Design review of a nanobody against a DUF7734 domain-containing protein

This site on the DUF7734 domain-containing protein from an unclassified Synechococcus poses a problem of mixed chemistry. Its strands and loops present aromatic and aliphatic side chains alongside serines, arginines and a glutamate, so a binder has to cover nonpolar surface while leaving the polar groups either paired or in water. All structures and binding changes described here are computed predictions, unconfirmed by experiment.

The target sequence is: MVSELLDRLEEISRSRPDRVLRLTGDLPGDSGMEPFELLIFRGFSSSVSHPTGFDPDQPALPESARLEAAELLQGPLNPAAEQRLAGPMEPQLLLDPARWG

The starting nanobody, numbered sequentially rather than by an antibody scheme, is: QVQLVESGGGLVQAGGSLRLSCAASGSISGISVRGWYRQAPGKERELVAAIYVREPRTYYADSVKGRFTISRDNAKNTVYLQMNSLKPEDTAVYYCAAVDMLIAVQYWGQGTQVTVSS

Predicted structure:
């Protein structure tokens, strides 16, 4: 389930303040699937493409989201000079903390 | 630049309550998350509670769920940590934090001591 995957990735991220996780994929929209990008840093998640939910019971991504890729980045983030440490890879692979480096 | 100032720490008996405050100033428009960490002597700093600034989402460590409540006053740029049913193991320096998720940077306050006597 997307929410369980996110919770586990956030937990690992909480112990790795030296890593930024970028998740990409798609969400259902009015005209079909729309691309999304979610950042996870220090155990917090924030969408750079879509507002997250306004309801405290709502997860950062709906269960209908399709998580396609994960990347580990070095912060602070600079769009002109991104420093990718790992990926793109299947997000499930990053459930192994050793793959965070 | 973001400046964070904590207040409200002190000495309290076990079972008592304290309310911590953290006022933020400076370039705070980019801040996505506000929170509280704590560090006991000889231990690593741990996240206690956090609140997202533009959505009604919160986080609590398992050790404080049901006892601590984070809240915010946007007009004062201040977050609060209401700590109830305090235990000696809650003794720590409590640090206010603010996170800019777009550039992946975290800011810290100087900390406030909380001591819970048995």
């Amino acid at each position: 389930m997307v929410s369980e995957l996110l919770d586990r990735l956030e937990e690992i991220s909480r112990s790795r303040p030296d890593r930024v996780l970028r998740l990409t994929g798609d969400l259902p929209g009015d005209s079909g699937m729309e691309p999304f990008e979610l950042l996870i840093f220090r155990g917090f998640s924030s969408s750079v493409s879509h507002p997250t939910g306004f309801d405290p019971d709502q997860p950062a991504l709906p269960e209908s989201a399709r998580l396609e890729a994960a990347e580990l980045l070095q912060g602070p983030l600079n769009p002109a000079a991104e420093q990718r440490l790992a990926g793109p890879m299947e997000p499930q692979l990053l459930l192994d903390p050793a793959r965070w480096g | 630049q973001v400046q964070l100032v904590e207040s409200g720490g002190g000495l309290v008996q076990a079972g008592g309550s304290l309310r911590l405050s953290c006022a933020a100033s400076g370039s705070i428009s980019g801040i996505s998350v506000r929170g509280w960490y704590r560090q006991a002597p000889g231990k690593e700093r741990e996240l206690v509670a956090a609140i997202y600034v533009r959505e009604p989402r919160t986080y609590y460590a398992d050790s404080v769920k049901g006892r601590f409540t984070i809240s915010r006053d946007n007009a004062k740029n201040t977050v609060y940590l209401q700590m109830n049913s305090l235990k000696p193991e809650d003794t720590a320096v409590y640090y206010c934090a603010a996170v800019d998720m777009l550039i992946a940077v975290q800011y810290w306050g100087q900390g406030t001591q909380v001591t819970v006597s048995s």

In the starting model, binder Val33, Leu47, Ala50, Tyr52, Val99 and Met101 gather around target Phe44. CDR3 also covers target Phe41, Arg42, Pro76 and Leu77, while Arg57 of CDR2 pairs with target Glu10. Each variant carries mutations in the binder and is compared with the reference, the best design up to that point.

S32D, in CDR1, is favored by the calculation. Neither the serine nor the aspartate holds a lasting contact with the target, so direct interactions do not explain the gain. An effect on loop shape or overall charge is possible. Asp32 is carried into the new reference.

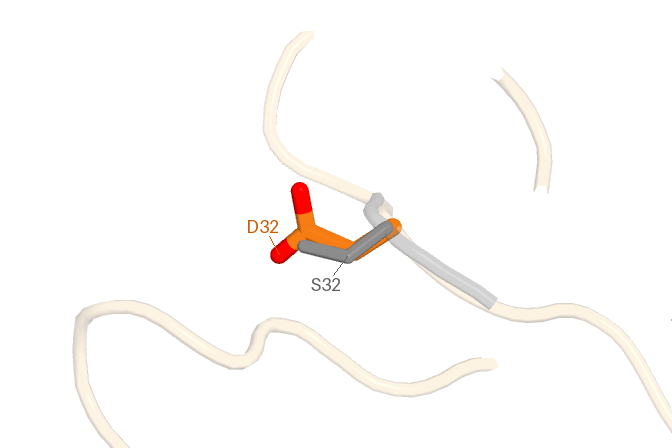
S32D has no target residue near enough to draw; close-ups show the old side chain in gray, the new in orange and target residues in blue. Dashes in these pictures mark polar contacts in a single prediction; some don't hold up in repeat predictions, and the text doesn't count them.

Y52D, in CDR2, is predicted to be severely damaging. Binder Tyr52 lies against target Phe44 and hydrogen-bonds to the backbone of target Ser45, whereas the aspartate variant cannot be placed reliably. A short, charged side chain probably forfeits the packing and is costly to bury beside a phenyl ring. The reference stands.

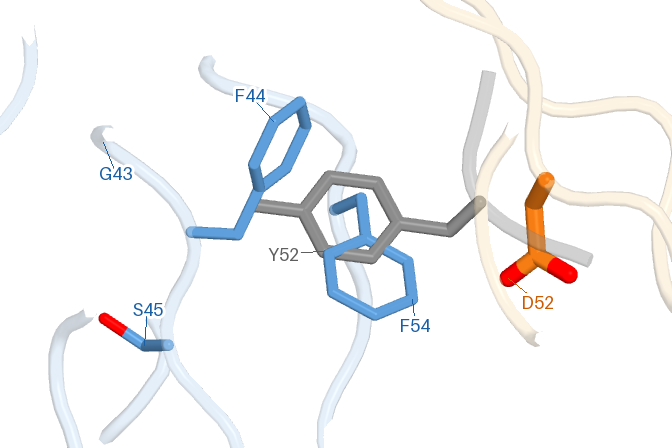
Y52D is shown with target Gly43, Phe44, Ser45 and Phe54.

With R57K/Y59R/I103R, predicted affinity falls sharply. In CDR2, Arg57 of the reference hydrogen-bonds to the backbone of target Ser45, while Lys57 only grazes target Ala60. Binder Tyr59 rests on target Arg14; its replacement gains a salt bridge to target Glu10 and a hydrogen bond to the Gly43 backbone, but puts positive charge beside Arg14, which also loses its contact with binder Leu47. In CDR3, Arg103 keeps the backbone bond to target Leu77. Repulsion and lost contacts may outweigh the new bonds, and none of the three is kept.

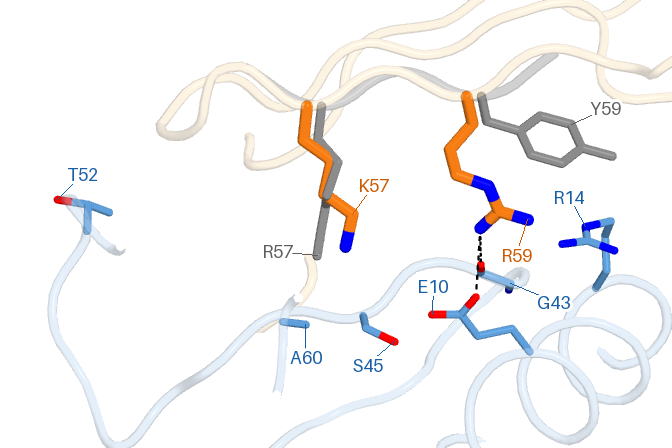
Y59R and R57K appear with target Glu10, Arg14, Gly43, Ser45 and Ala60.

Q106E, in CDR3, is strongly disfavored and is dropped. Binder Gln106 lies along target Arg42 and hydrogen-bonds to it, and glutamate turns that bond into a salt bridge. However, binder Ala104 loses its contacts with target Val20 and Leu77, suggesting that the charge pair comes at the expense of the loop's nonpolar fit.

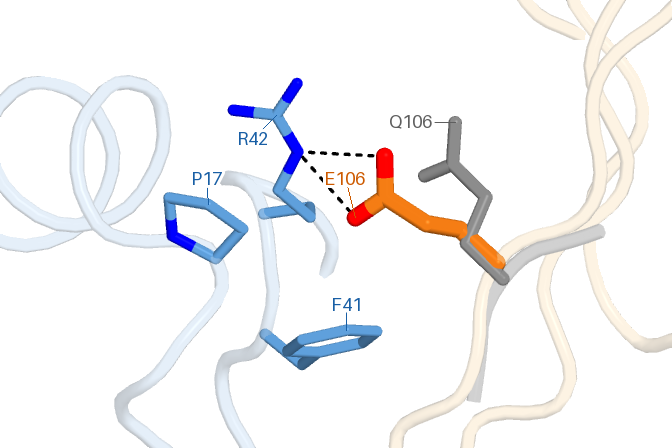
Q106E is shown beside target Pro17, Phe41 and Arg42.

V33W/I103V/V105W is expected to hurt badly. In the reference, binder Val33 touches target Phe44, binder Ile103 pairs its backbone with target Leu77, and binder Val105 meets target Pro76. The variant has no dependable binding geometry and is set aside. Tryptophans may be too large for spaces occupied by valines, although the individual effects cannot be separated.

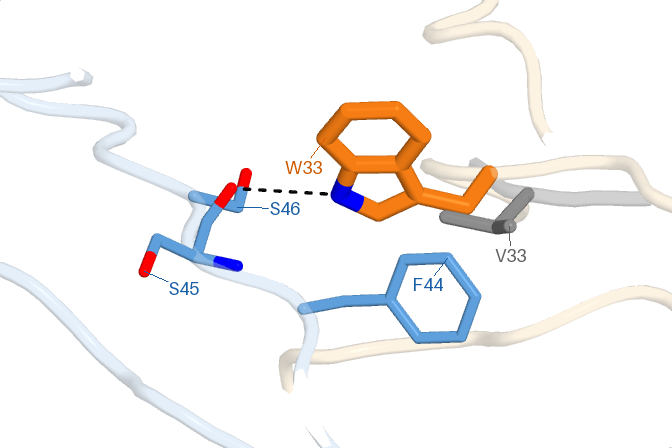
V33W is drawn with target Phe44, Ser45 and Ser46.

The calculation also strongly disfavors Y52N/P56M/I103L. These mutations replace the binder's tyrosine on target Phe44, a CDR2 proline resting on the target's own Pro56, and the residue whose backbone pairs with target Leu77. No convincing complex emerges. Given Y52D, losing the tyrosine is a plausible contributor, and the reference is unchanged.

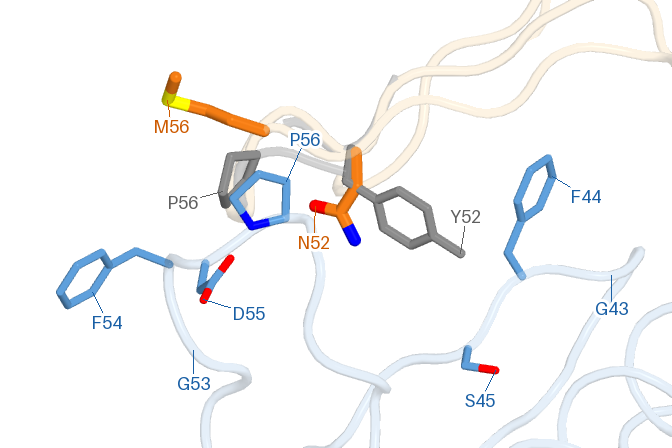
Y52N and P56M are laid onto the earlier design's pose, near target Phe44, Ser45, Phe54 and Pro56.

Predicted affinity falls with Y52F/L102W/V105F, which is not retained. Binder Phe52 still meets target Phe44 but lacks the hydroxyl to bond with Ser45. In CDR3, Leu102 packs against target Val48, whereas Trp102 merely brushes target Leu77. Binder Phe105 exchanges the valine's packing on target Pro76 for glancing contact with Phe41 and Pro76. The larger side chains add no firm contact, and any of the three losses could matter.

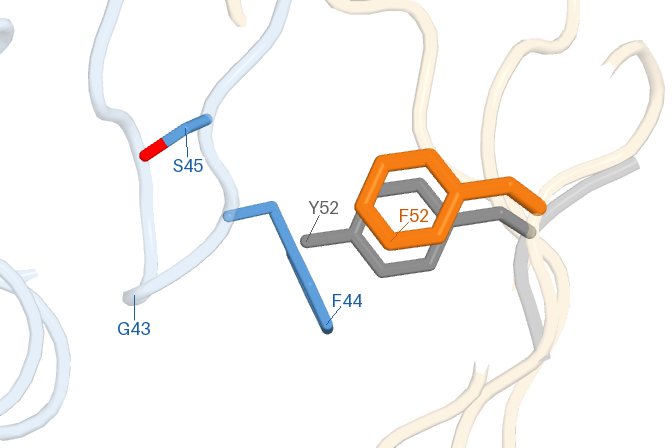
Y52F appears beside target Gly43, Phe44 and Ser45.

Y52F/V99F/I103F is predicted to be highly damaging and is discarded. Its placement on the target is too uncertain to assign new contacts. Besides removing the Tyr52 hydroxyl and enlarging binder residue 103, it puts a ring where binder Val99 fits against target Phe41 and Phe44. Crowding there is one possible cause.

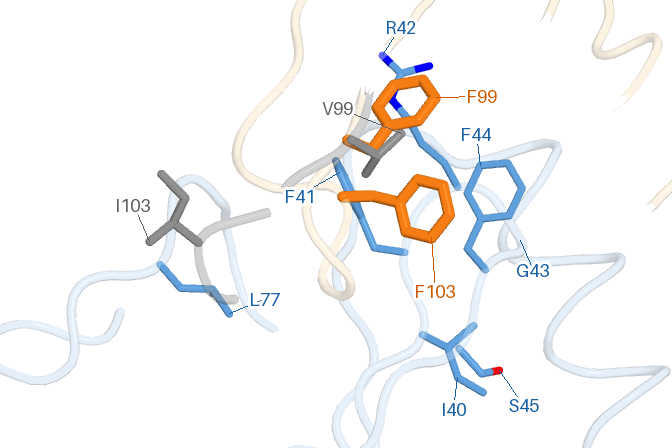
I103F and V99F are overlaid on the earlier design's pose, with target Phe41, Arg42, Phe44 and Leu77.

I103Y alone is disfavored. Both residues make the same backbone hydrogen bond with target Leu77, so the contacts leave the decline unexplained. The side chain evidently matters even where the visible interaction uses the main chain, and the binder keeps Ile103.

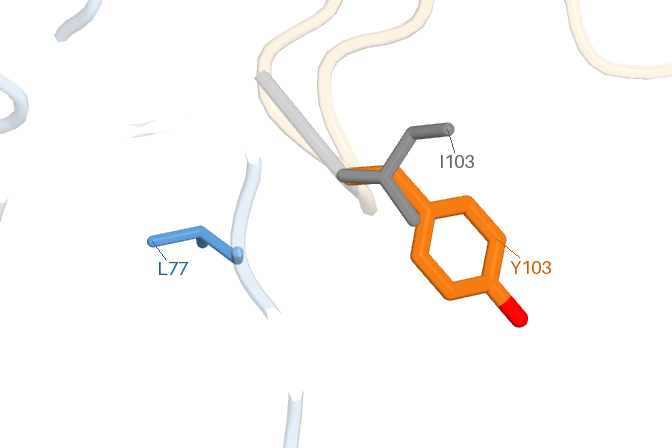
I103Y is shown with target Leu77.

A104I, in CDR3, makes predicted affinity fall steeply. The alanine's methyl group sits among target Val20, Phe41 and Leu77, and with isoleucine the model finds no trustworthy arrangement. This nonpolar recess probably has too little room for a larger side chain. Binder Ala104 stays.

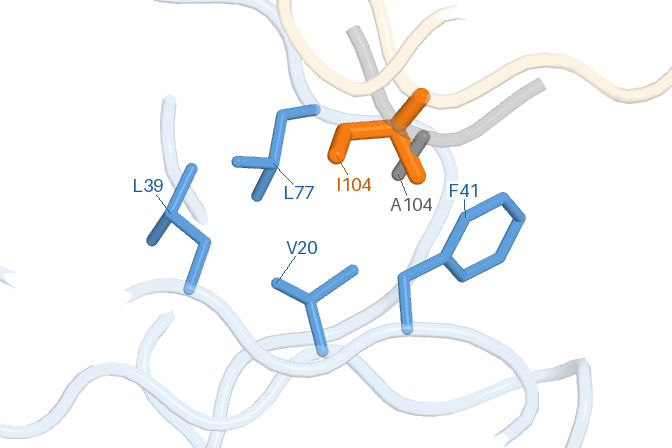
A104I is drawn among target Val20, Leu39, Phe41 and Leu77.

Y52E/E55I/V99A is heavily disfavored, leaving the reference in place. It puts a charge beside target Phe44, replaces the CDR2 glutamate lying against target Thr52, and trims the valine that covers target Phe41 and Phe44. No reliable complex results, perhaps because two supports for the same target ring are reduced at once.

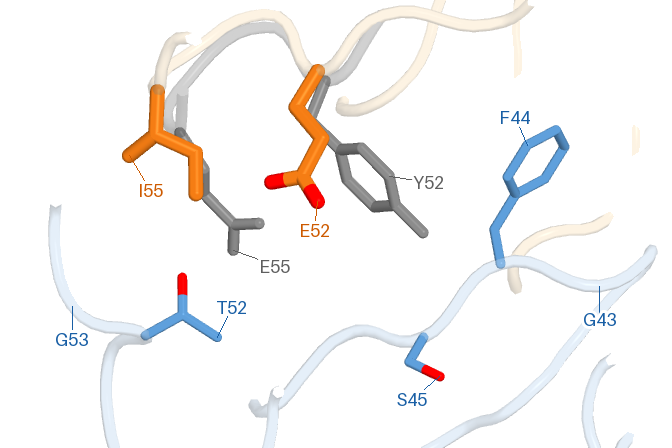
Y52E and E55I are placed on the earlier design's pose, beside target Phe44, Ser45, Thr52 and Gly53.

Y52L is expected to hurt greatly and is not adopted. Leucine is nonpolar but has neither the flat ring that meets target Phe44 nor the hydroxyl that reaches target Ser45, and the binding mode becomes uncertain. Hydrophobicity alone seems insufficient at this position.

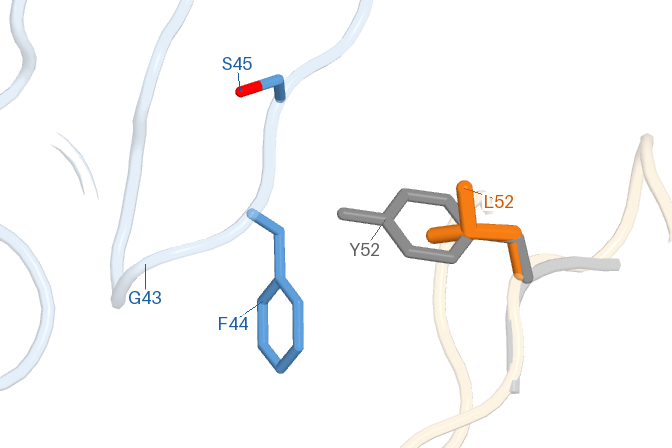
Y52L is laid onto the earlier design's pose, with target Gly43, Phe44 and Ser45.

E55I/V99L/L102R is predicted to be advantageous. Binder Leu99 keeps the valine's contacts with target Phe41 and Phe44 and extends to Arg42. Binder Ile55 only skims target Thr52, Gly53 and Phe54, where glutamate packs against Thr52, and binder Arg102 gives up target Val48 for faint contact with Leu39 and Leu77. The hydrogen bond from binder Gln106 to target Arg42 also disappears. Fuller packing by Leu99 could offset these losses, but no variant tests it alone. All three mutations join Asp32 in the new reference.

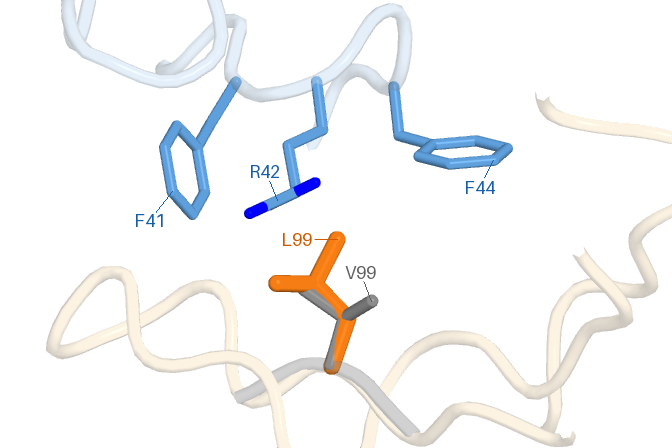
V99L is shown against target Phe41, Arg42 and Phe44.

P56S is predicted to be tolerated, with essentially no change. In this reference the binder's proline rests on target Phe54, while serine makes only light contact with target Pro56 and Asp57. That packing appears dispensable, but with no clear gain the proline remains.

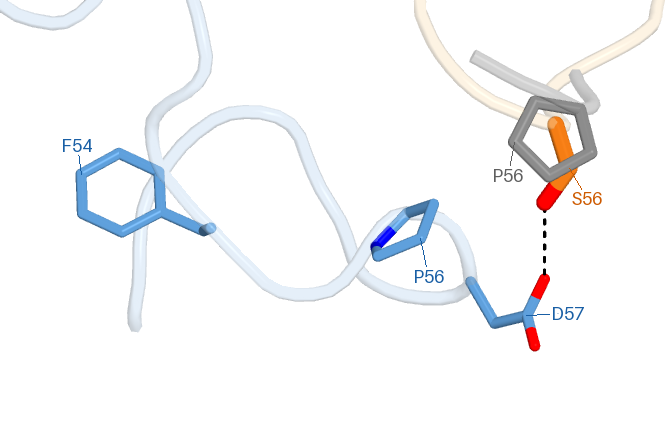
P56S appears with target Phe54, Pro56 and Asp57.

For D32E/Y52N/P56A, predicted affinity falls a long way. Binder Glu32 hydrogen-bonds to target Ser46, which aspartate hardly reaches. However, binder Asn52 leaves target Phe44 and Ser45 for Phe54, and binder Ala56 has no stable partner. Binder Leu47, Arg57 and Met101 also lose their respective contacts with target Arg14, Glu10 and Leu39. The new bond apparently cannot repay such widespread loosening, and the reference holds.

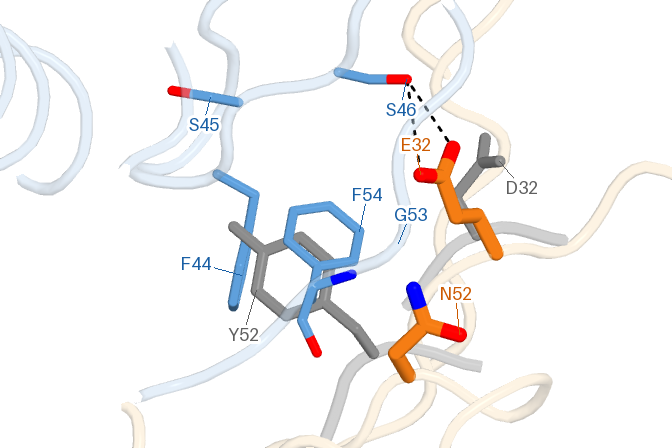
Y52N and D32E are drawn with target Phe44, Ser45, Ser46 and Phe54.

Y52V is disfavored by the calculation and is left behind. Valine makes no persistent target contact, giving up both Phe44 and Ser45. Binder Leu47 again parts from target Arg14, and binder Arg57 from target Glu10. Since a single mutation produces these wider losses, the tyrosine may help to seat the surrounding binder surface.

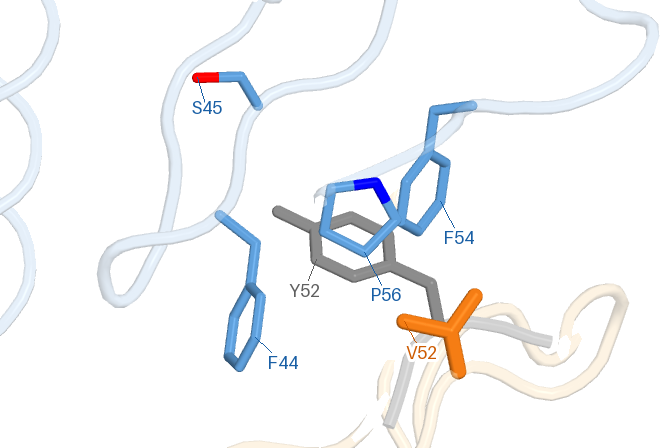
Y52V is shown with target Phe44, Ser45, Phe54 and Pro56.

Y52T/R57Y/L99I is predicted to be very damaging. Binder Thr52 trades the tyrosine's interactions for a slight touch on target Phe54, and binder Tyr57 finds nothing to replace the salt bridge to target Glu10. Binder Ile99 meets the same residues as leucine. Elsewhere in CDR3, Gln106 regains its bond to target Arg42 and Met101 loses target Leu39. The CDR2 mutations look the likelier cause, though this is not isolated, and the variant is dropped.

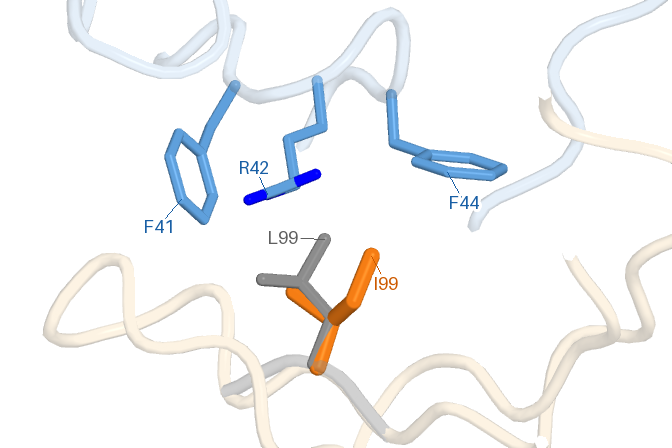
L99I appears against target Phe41, Arg42 and Phe44.

A104F is expected to hurt severely. Alanine here touches target Phe41 and Leu77, and phenylalanine adds Val20, Leu39 and Pro76. Yet binder Met101 loses target Leu39 and Ile40, and the backbone bond between binder Ile103 and target Leu77 breaks. The ring probably props CDR3 away from the surface, consistent with the size limit suggested by A104I. The alanine is retained.

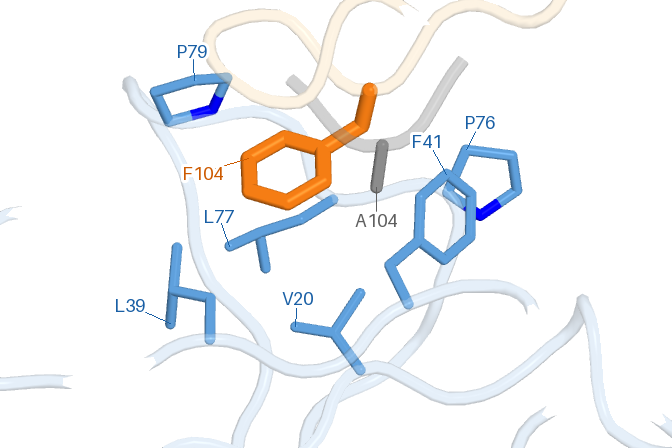
A104F is drawn among target Val20, Leu39, Phe41, Pro76 and Leu77.

The best design overall is S32D/E55I/V99L/L102R, which is strongly favored over the start and has a confidently predicted interface. Its sequence is: QVQLVESGGGLVQAGGSLRLSCAASGSISGIDVRGWYRQAPGKERELVAAIYVRIPRTYYADSVKGRFTISRDNAKNTVYLQMNSLKPEDTAVYYCAALDMRIAVQYWGQGTQVTVSS

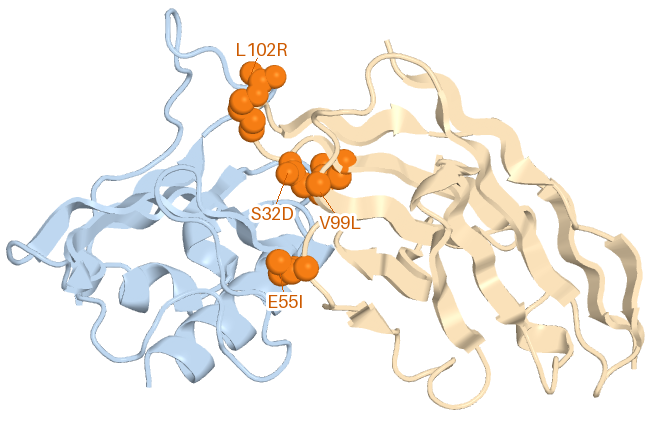
The final complex has the target in pale blue and the binder in pale orange, with side chains changed from the start as orange spheres.

The predictions favor a binder that fits closely around target Phe44 and Phe41, using Val33, Leu47, Ala50, Tyr52, Leu99 and Met101. Tyrosine is preferred at binder position 52, probably because it supplies both a ring for target Phe44 and a hydroxyl for the Ser45 backbone; every variant replacing it is disfavored. In CDR3, the models favor a medium aliphatic residue at 99, a small one at 104, and isoleucine over tyrosine at 103, with its backbone paired to target Leu77. Around this core, the best design keeps binder Arg57 opposite target Glu10, binder Tyr59 on target Arg14, and a neutral binder Gln106 along target Arg42. Aspartate is favored at binder position 32 for reasons that remain unclear, and position 56 tolerates serine.

The calculations argue against bulk at binder position 104 and glutamate at 106. Less certainly, because they appear only in combinations, they also argue against large aromatics at 33, 99 and 105 and positive charge at 59. A new salt bridge or a broader local contact is not expected to help when it unseats the packing and backbone pairing around it.